Researcher: The target is a CheC-like protein from Planctomycetia, an inhibitor of MCP methylation, possibly just one domain of it: MISTEDILTITENVFTTMIDSPVELDNDESDLAAHAPITGCVQIAGEWSGAVLVQTTGDFATQAASKMLMLDQAEVCIEDRQDTMAEIANMIGGNIKSLVPGPSTLSLPTVTTGEDFDIRIFGTTVENSVAMTANGQQLKVIVCRGCE

The starting design is a 91-residue minibinder: GVIEIEGAEDLSPLQASFKVKGEIFRYVKKRRRDPRIPSSVIIRFRVPVSEELEEYLEDMAENFEFEHRDVDIDLDFDPDENRVDVVVTVN

Backbone model:
Amino acid sequence: MISTEDILTITENVFTTMIDSPVELDNDESDLAAHAPITGCVQIAGEWSGAVLVQTTGDFATQAASKMLMLDQAEVCIEDRQDTMAEIANMIGGNIKSLVPGPSTLSLPTVTTGEDFDIRIFGTTVENSVAMTANGQQLKVIVCRGCE
Amino acid sequence: GVIEIEGAEDLSPLQASFKVKGEIFRYVKKRRRDPRIPSSVIIRFRVPVSEELEEYLEDMAENFEFEHRDVDIDLDFDPDENRVDVVVTVN
Repeated sequence: MISTEDILTITENVFTTMIDSPVELDNDESDLAAHAPITGCVQIAGEWSGAVLVQTTGDFATQAASKMLMLDQAEVCIEDRQDTMAEIANMIGGNIKSLVPGPSTLSLPTVTTGEDFDIRIFGTTVENSVAMTANGQQLKVIVCRGCE
Repeated sequence: GVIEIEGAEDLSPLQASFKVKGEIFRYVKKRRRDPRIPSSVIIRFRVPVSEELEEYLEDMAENFEFEHRDVDIDLDFDPDENRVDVVVTVN
């Protein structure tokens, strides 16, 4: 059972350390899908199986890449954003993996961008979805639990 | 070369592991973008060395190498100097 507090704490640690960005709960739960978001995903396979998705805006992904790679925002390319979101998903997902019972492995991260993305997690249900903001940008972390 | 990273002395072991991972990630990206960047570097952190930090960093390094098969990471802990040297090689 992965709580909202666990997700918030993990996300805060990653974002504060890596991006120097405070994170707060977003009570509005804005619809990121309407803004063509960028999504990083890792899968957890083992006694507990599921997936962790990290979604945010393209603008924030550019800001995050700028901070992590020490680049001016104008120098950030699409590949830089994708690599950064993959790393963020890996860090958050890896820490969530440490909370699940039993032995498990973490997949390599995948990143989806663009207006027509459809992320399908095989036979999963959303266990928890936490909407947050970072520097005024929408951020969501979604934990999905797999079906047997 | 040696790259010295400041600001890790007050971080918890977990936060320090994130900081270390981020600096490795940044170097690997620099090297992949510019082949004039050396293939091997020492990244030096000033951080209290604890058993917890060693465990976090060893796990991080193994996972990083799994995810980035062209990267080798060696860790050198010096508790007396509150120092961790991270040797990063991009093949």

Where do they meet?

Modeller: Mostly on the target's helices, where nonpolar M18, M68, L69 and M91 accompany acidic D80, D83 and E87 and polar N13 and N90. Target L106, L108 and P109 add a strand and loop. The binder offers its first helix and part of its second. Every structure and binding effect here comes from prediction, with no laboratory measurement behind it.

Researcher: In the first trial, are the substitutions K29V and R33M likely to make the binder stickier?

Modeller: No, likely far less sticky. On the first helix, K29 forms salt bridges with target D80 and D83, and R33 with D80. The variant has no reliable pose, plausibly because nonpolar side chains cannot pair with those acids.

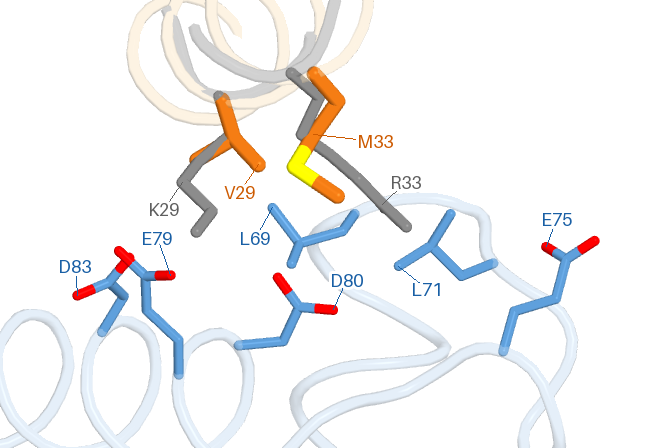
K29V and R33M laid onto the earlier pose near target L69, L71, D80 and D83, with old side chains gray, new ones orange and target residues blue. Here and below, any dashes link polar atoms that lie close in one sampled model; the description keeps to bonds found in a majority of the models.

Researcher: Report the expected binding of R26S with K29R, relative to the running best.

Modeller: Likely impaired, with an uncertain pose. R26 hydrogen-bonds to the target's M68 backbone and rests against L69 and M70, a reach serine lacks. Arginine preserves the charge at 29, but its own effect cannot be separated.

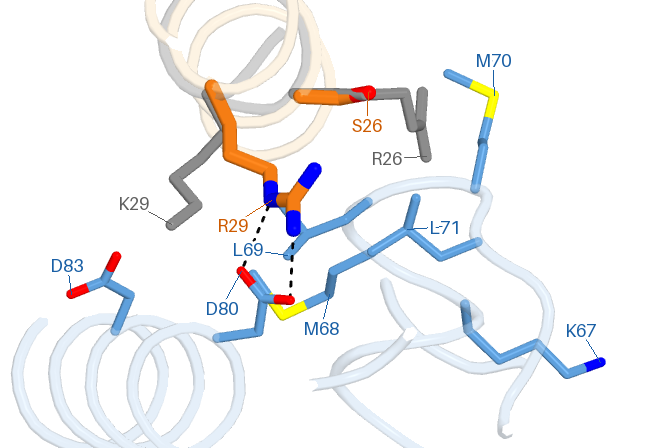
R26S and K29R near target M68, L69, M70, D80 and D83.

Researcher: How does binding shift, if at all, with F18D and K19F?

Modeller: It is predicted to shift downward, and the placement becomes doubtful. F18 nestles among target N13, V14, T17, M91 and N95, while K19 only grazes T17 and M18. Burying a charge in the ring's place is probably costly.

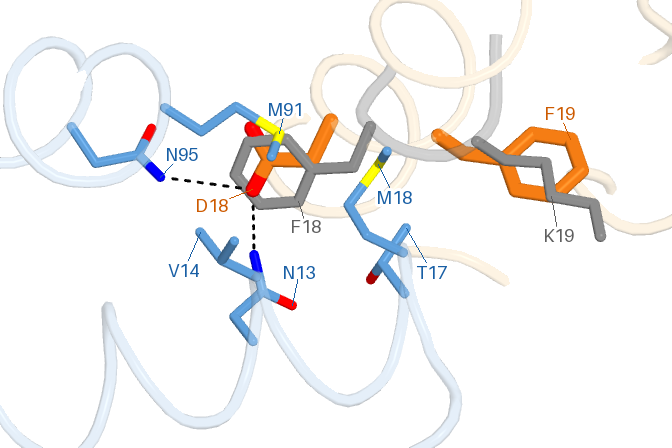
F18D and K19F near target V14, T17, M18 and M91.

Researcher: Are Q15L and K19N likely to make it stickier?

Modeller: No, likely much less sticky, with no dependable pose. Q15 only brushes target N13 and T17, and K19 is similarly peripheral, so the contacts don't explain the loss.

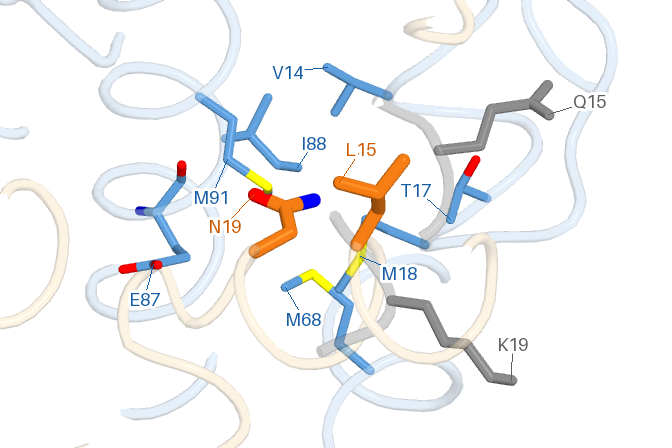
Q15L and K19N laid onto the earlier pose near target V14, T17 and M18.

Researcher: What is the expected outcome of F18Q with K29A?

Modeller: Likely impaired, and the pose is unresolved. The ring against target V14 and M91 goes, along with the charge facing D80 and D83. Either loss could be responsible.

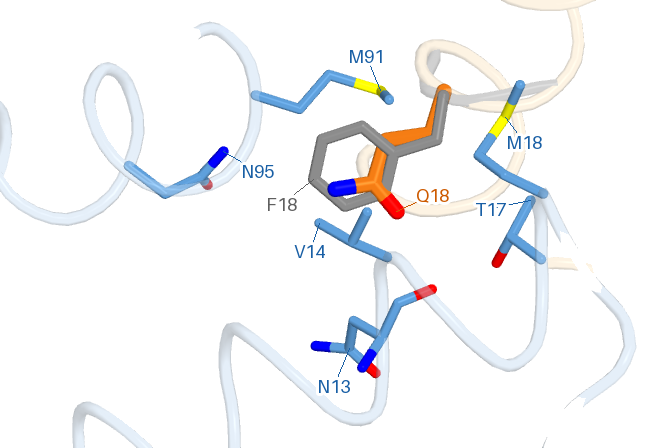
F18Q laid onto the earlier pose near target V14, T17 and M91.

Researcher: Can you tell me how binding shifts with K21G and F25H?

Modeller: Sharply downward in the prediction, without a trustworthy pose. K21 pairs with target E87 and hydrogen-bonds to N90, while F25 covers M68, L69, D83 and E87. Glycine may loosen the helix, and histidine offers a smaller, more polar ring.

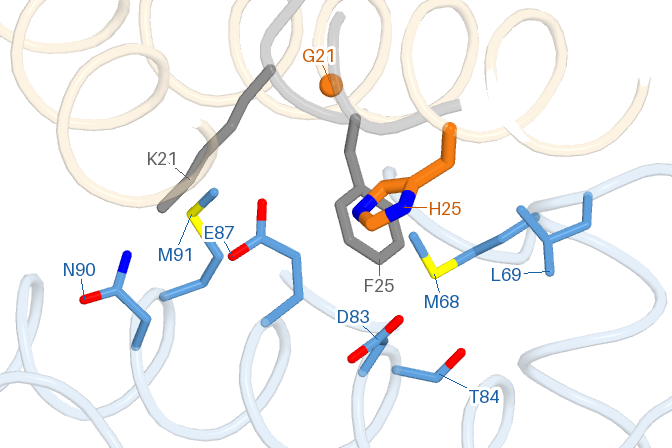
K21G and F25H near target M68, L69, E87 and N90.

Researcher: Would K29L with F66I likely be stickier?

Modeller: No, likely far less sticky, and no clear pose emerges. Leucine cannot reproduce K29's salt bridges, and isoleucine replaces a second-helix ring lying on target L108. Their shares of the loss are unknown.

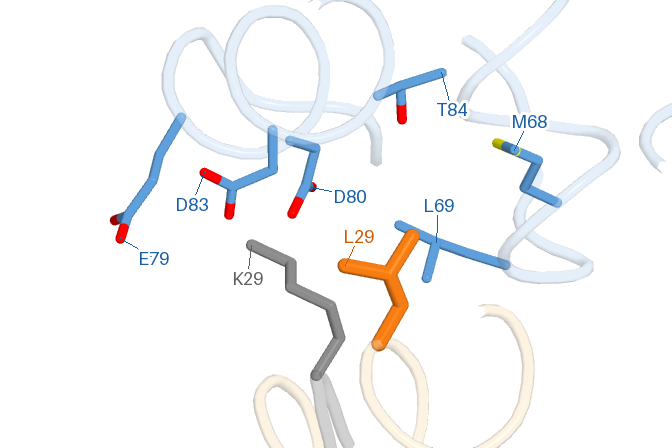
K29L near target L69, D80 and D83.

Researcher: Report the expected outcome of Q15F with E67W.

Modeller: Likely severely impaired, with the pose in doubt. Binder E67 sits near target E87, a like charge, but also hydrogen-bonds to N90 and touches L108. Bulky rings may fit poorly in place of these polar residues.

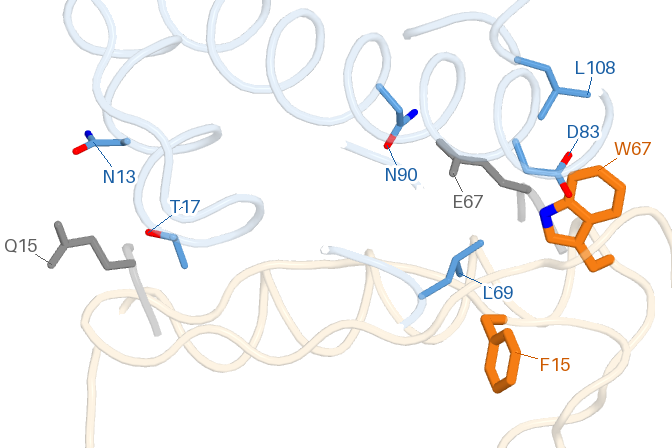
Q15F and E67W laid onto the earlier pose near target N13, T17, N90 and L108.

Researcher: How does binding shift with K21Q and P48E?

Modeller: It is predicted to shift strongly upward, making this the running best. Q21 trades lysine's salt bridge for a hydrogen bond to target E87, still bonding to N90 and touching M91. Binder L14 and Q15 gain target N13, and F18 gains M18, though E67 leaves L108. An amide can both donate and accept hydrogen bonds, which may suit this spot. Position 48, in a loop, has no lasting target contact, but could contribute indirectly.

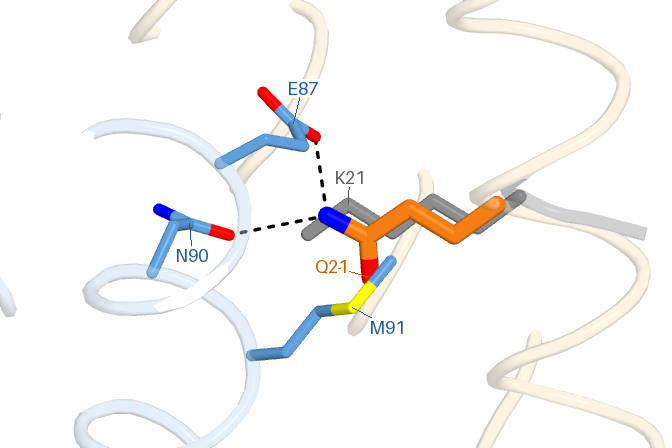
K21Q near target E87, N90 and M91.

Researcher: On that new background, are G22Y and K29Y likely to add stickiness?

Modeller: No, the binder is likely much less sticky, with no convincing pose. G22 skims target M18 and M91, so tyrosine may crowd them, and K29's charge disappears too.

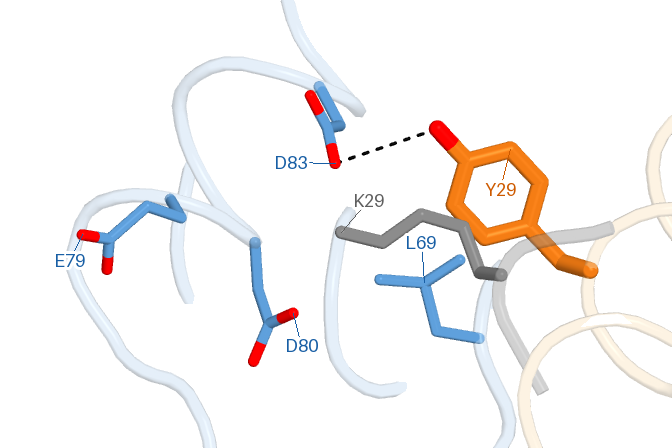
K29Y near target L69, D80 and D83.

Researcher: What is expected of K19D with E67K, relative to the running best?

Modeller: Binding is likely greatly impaired. K67 replaces a like-charge approach with a salt bridge to target E87, but no longer touches N90, and binder Q21 loses its N90 bond. D19 merely grazes target T17. The new bridge apparently cannot compensate.

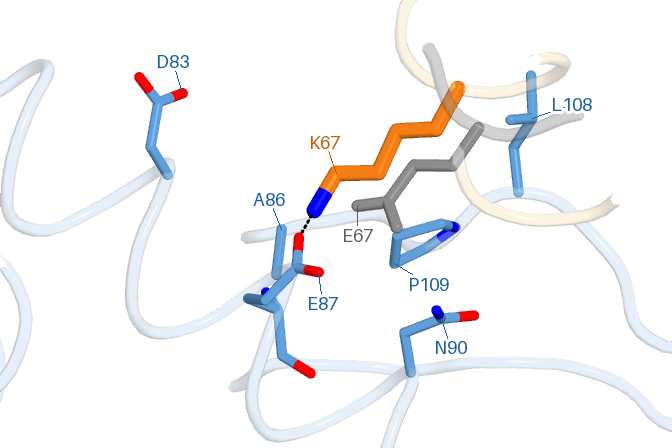
E67K near target E87, N90, L108 and P109.

Researcher: Does binding shift with Q15N and F64L?

Modeller: Far downward, by prediction. The shorter N15 loses the hydrogen bond to target N13, and L64, on the second helix, loses the ring's contact with E87. Binder Q21 also releases target N90, F18 leaves M18 and F25 leaves T84, suggesting a looser fit overall.

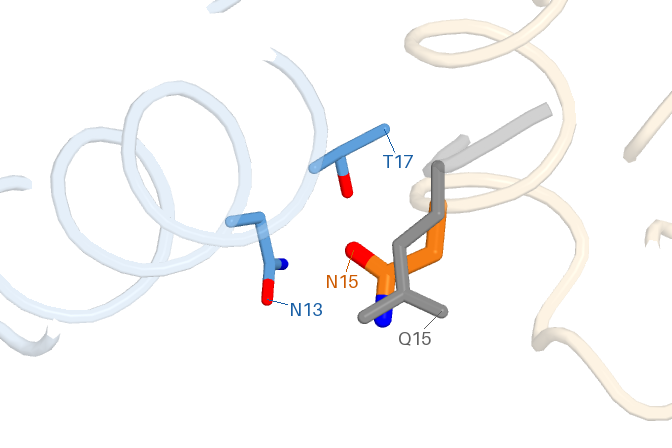
Q15N near target N13 and T17.

Researcher: Are F25L and K29M likely to make it stickier?

Modeller: No, likely less sticky. The pose moves, with L25 leaving target L69 and D83 for M18 and M91. M29 lies against the target's M68 and L69 but forms no salt bridges. The new packing seems a poor exchange for the old.

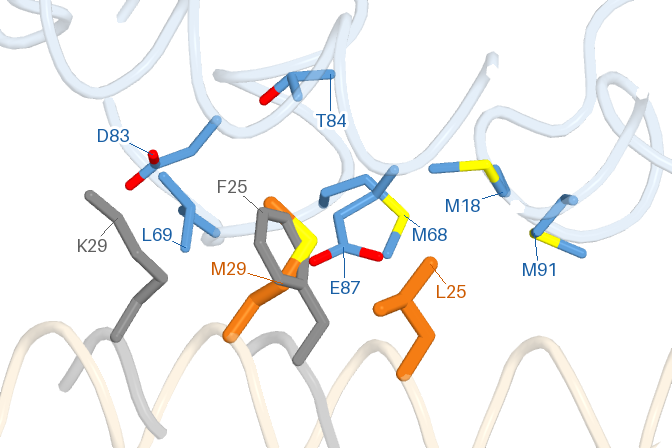
F25L and K29M near target M18, M68, L69, D83 and M91.

Researcher: Report the expected outcome of Q15M with G22A.

Modeller: Likely heavily impaired. M15 touches target N13 without glutamine's hydrogen bond. A22 now presses on target M18, while binder F18 loses M18 and Q21 loses its bond to N90. Even a methyl group may be too much at 22, though it isn't tested alone.

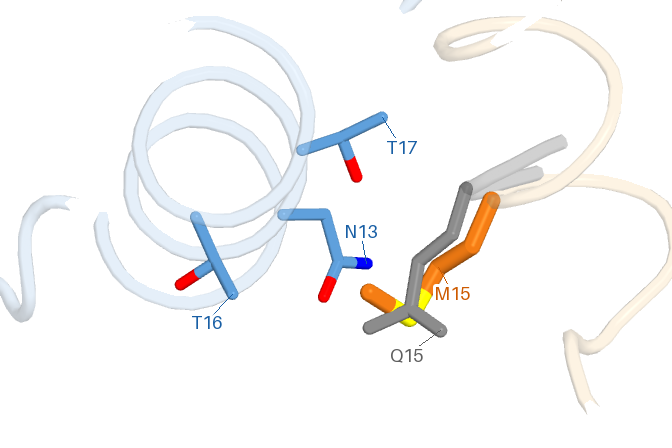
Q15M near target N13, T16 and T17.

Researcher: Which way, if any, does binding shift with Q15E and E67L?

Modeller: Steeply downward in the prediction. E15 loses the bond to target N13. L67 removes the like charge near E87 and adds contact with L108, yet binder Q21 again loses its N90 bond, which may matter more.

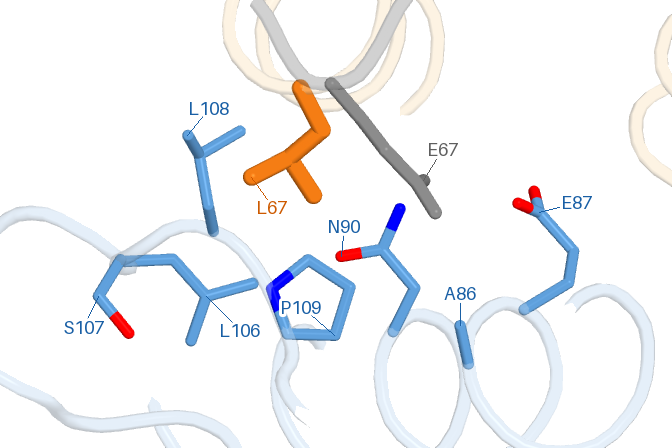
E67L near target E87, N90, L108 and P109.

Researcher: Is R26W with E67K likely to be stickier?

Modeller: No, likely far less sticky. W26 stays against target L69 and M70, moving its backbone hydrogen bond from M68 to L69. K67 again bridges to target E87, while binder H68 loses its bond to that acid. Lysine may disturb the polar network there, though tryptophan could share the blame.

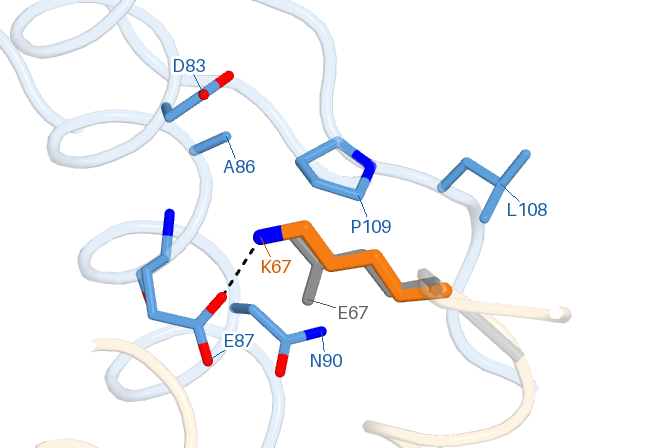
E67K near target D83, E87, N90 and L108.

Researcher: What is the expected outcome of D10K with F66N?

Modeller: Likely improved, so this becomes the running best. N66 exchanges the ring's packing on target S107 and L108 for a hydrogen bond to the L106 backbone. An amide plausibly suits that exposed strand. Loop position 10 has no persistent contact, though its charge reversal might help near an acidic target.

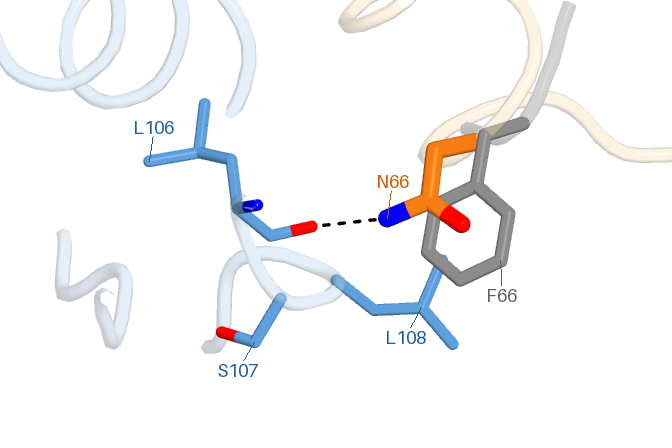
F66N near target L106, S107 and L108.

Researcher: How does binding shift with F45A and E55R?

Modeller: It is predicted to stay about level, so neither is kept. Strand position 45 and helix position 55 make no regular target contact before or after. Binder K19 gains a bond to the target's T17 backbone while Q15 releases N13.

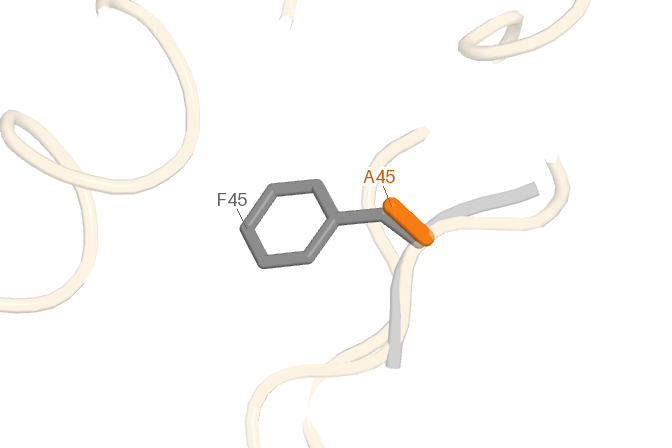
F45A, with no target residue close enough to draw.

Researcher: Are I24M and V47M likely to make it stickier?

Modeller: Yes, likely stickier, and both are kept. Neither helix position 24 nor loop position 47 holds a target contact, so the effect is presumably indirect. Binder K19 settles against target T17 and the backbone of binder N63 bonds to target N90, while Q15 releases N13.

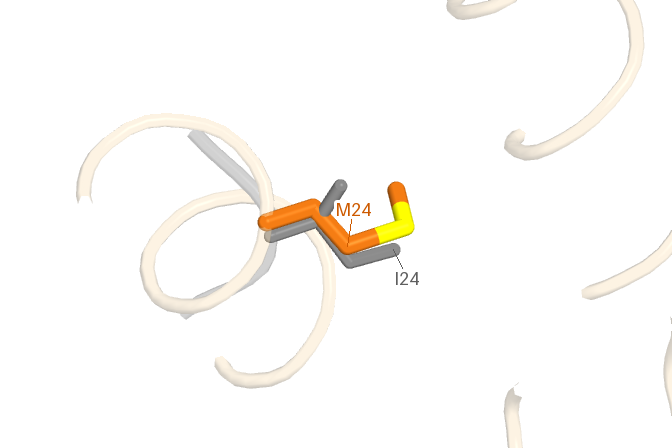
I24M, with no target residue close enough to draw.

Researcher: Which design is best overall?

Modeller: That last one, carrying D10K, K21Q, I24M, V47M, P48E and F66N. Its modelled interface is confident, and its predicted binding far exceeds the start's. Its sequence is: GVIEIEGAEKLSPLQASFKVQGEMFRYVKKRRRDPRIPSSVIIRFRMEVSEELEEYLEDMAENFENEHRDVDIDLDFDPDENRVDVVVTVN

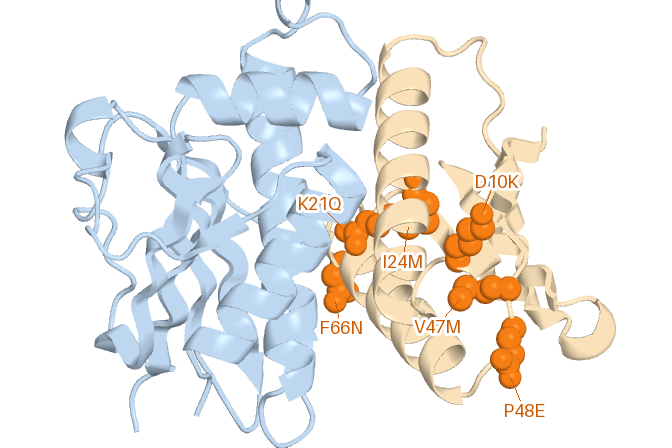
The final complex, target pale blue and binder pale orange, with side chains that differ from the start as orange spheres.

Researcher: What does this target want from a binder?

Modeller: Substitutions come in pairs throughout, so single-position preferences are inferences. The predictions favor phenylalanine at binder 18, against target V14, M18 and M91, and at 25, against M68 and L69, with glycine between them at 22. They favor K29 and R33 facing target D80 and D83, and R26 reaching the M68 backbone.

Around target E87 and N90, they favor Q21 supported by binder N63, F64, E67 and H68. Asparagine looks suitable at 66, although its L106 bond is not evident in the final design. Every replacement of Q15 accompanies a predicted loss, even though its own contact eventually fades.

They argue against removing the charge at 29, replacing the rings at 18 and 25, enlarging 22, or swapping E67 for lysine or a nonpolar residue merely because it sits near another acid.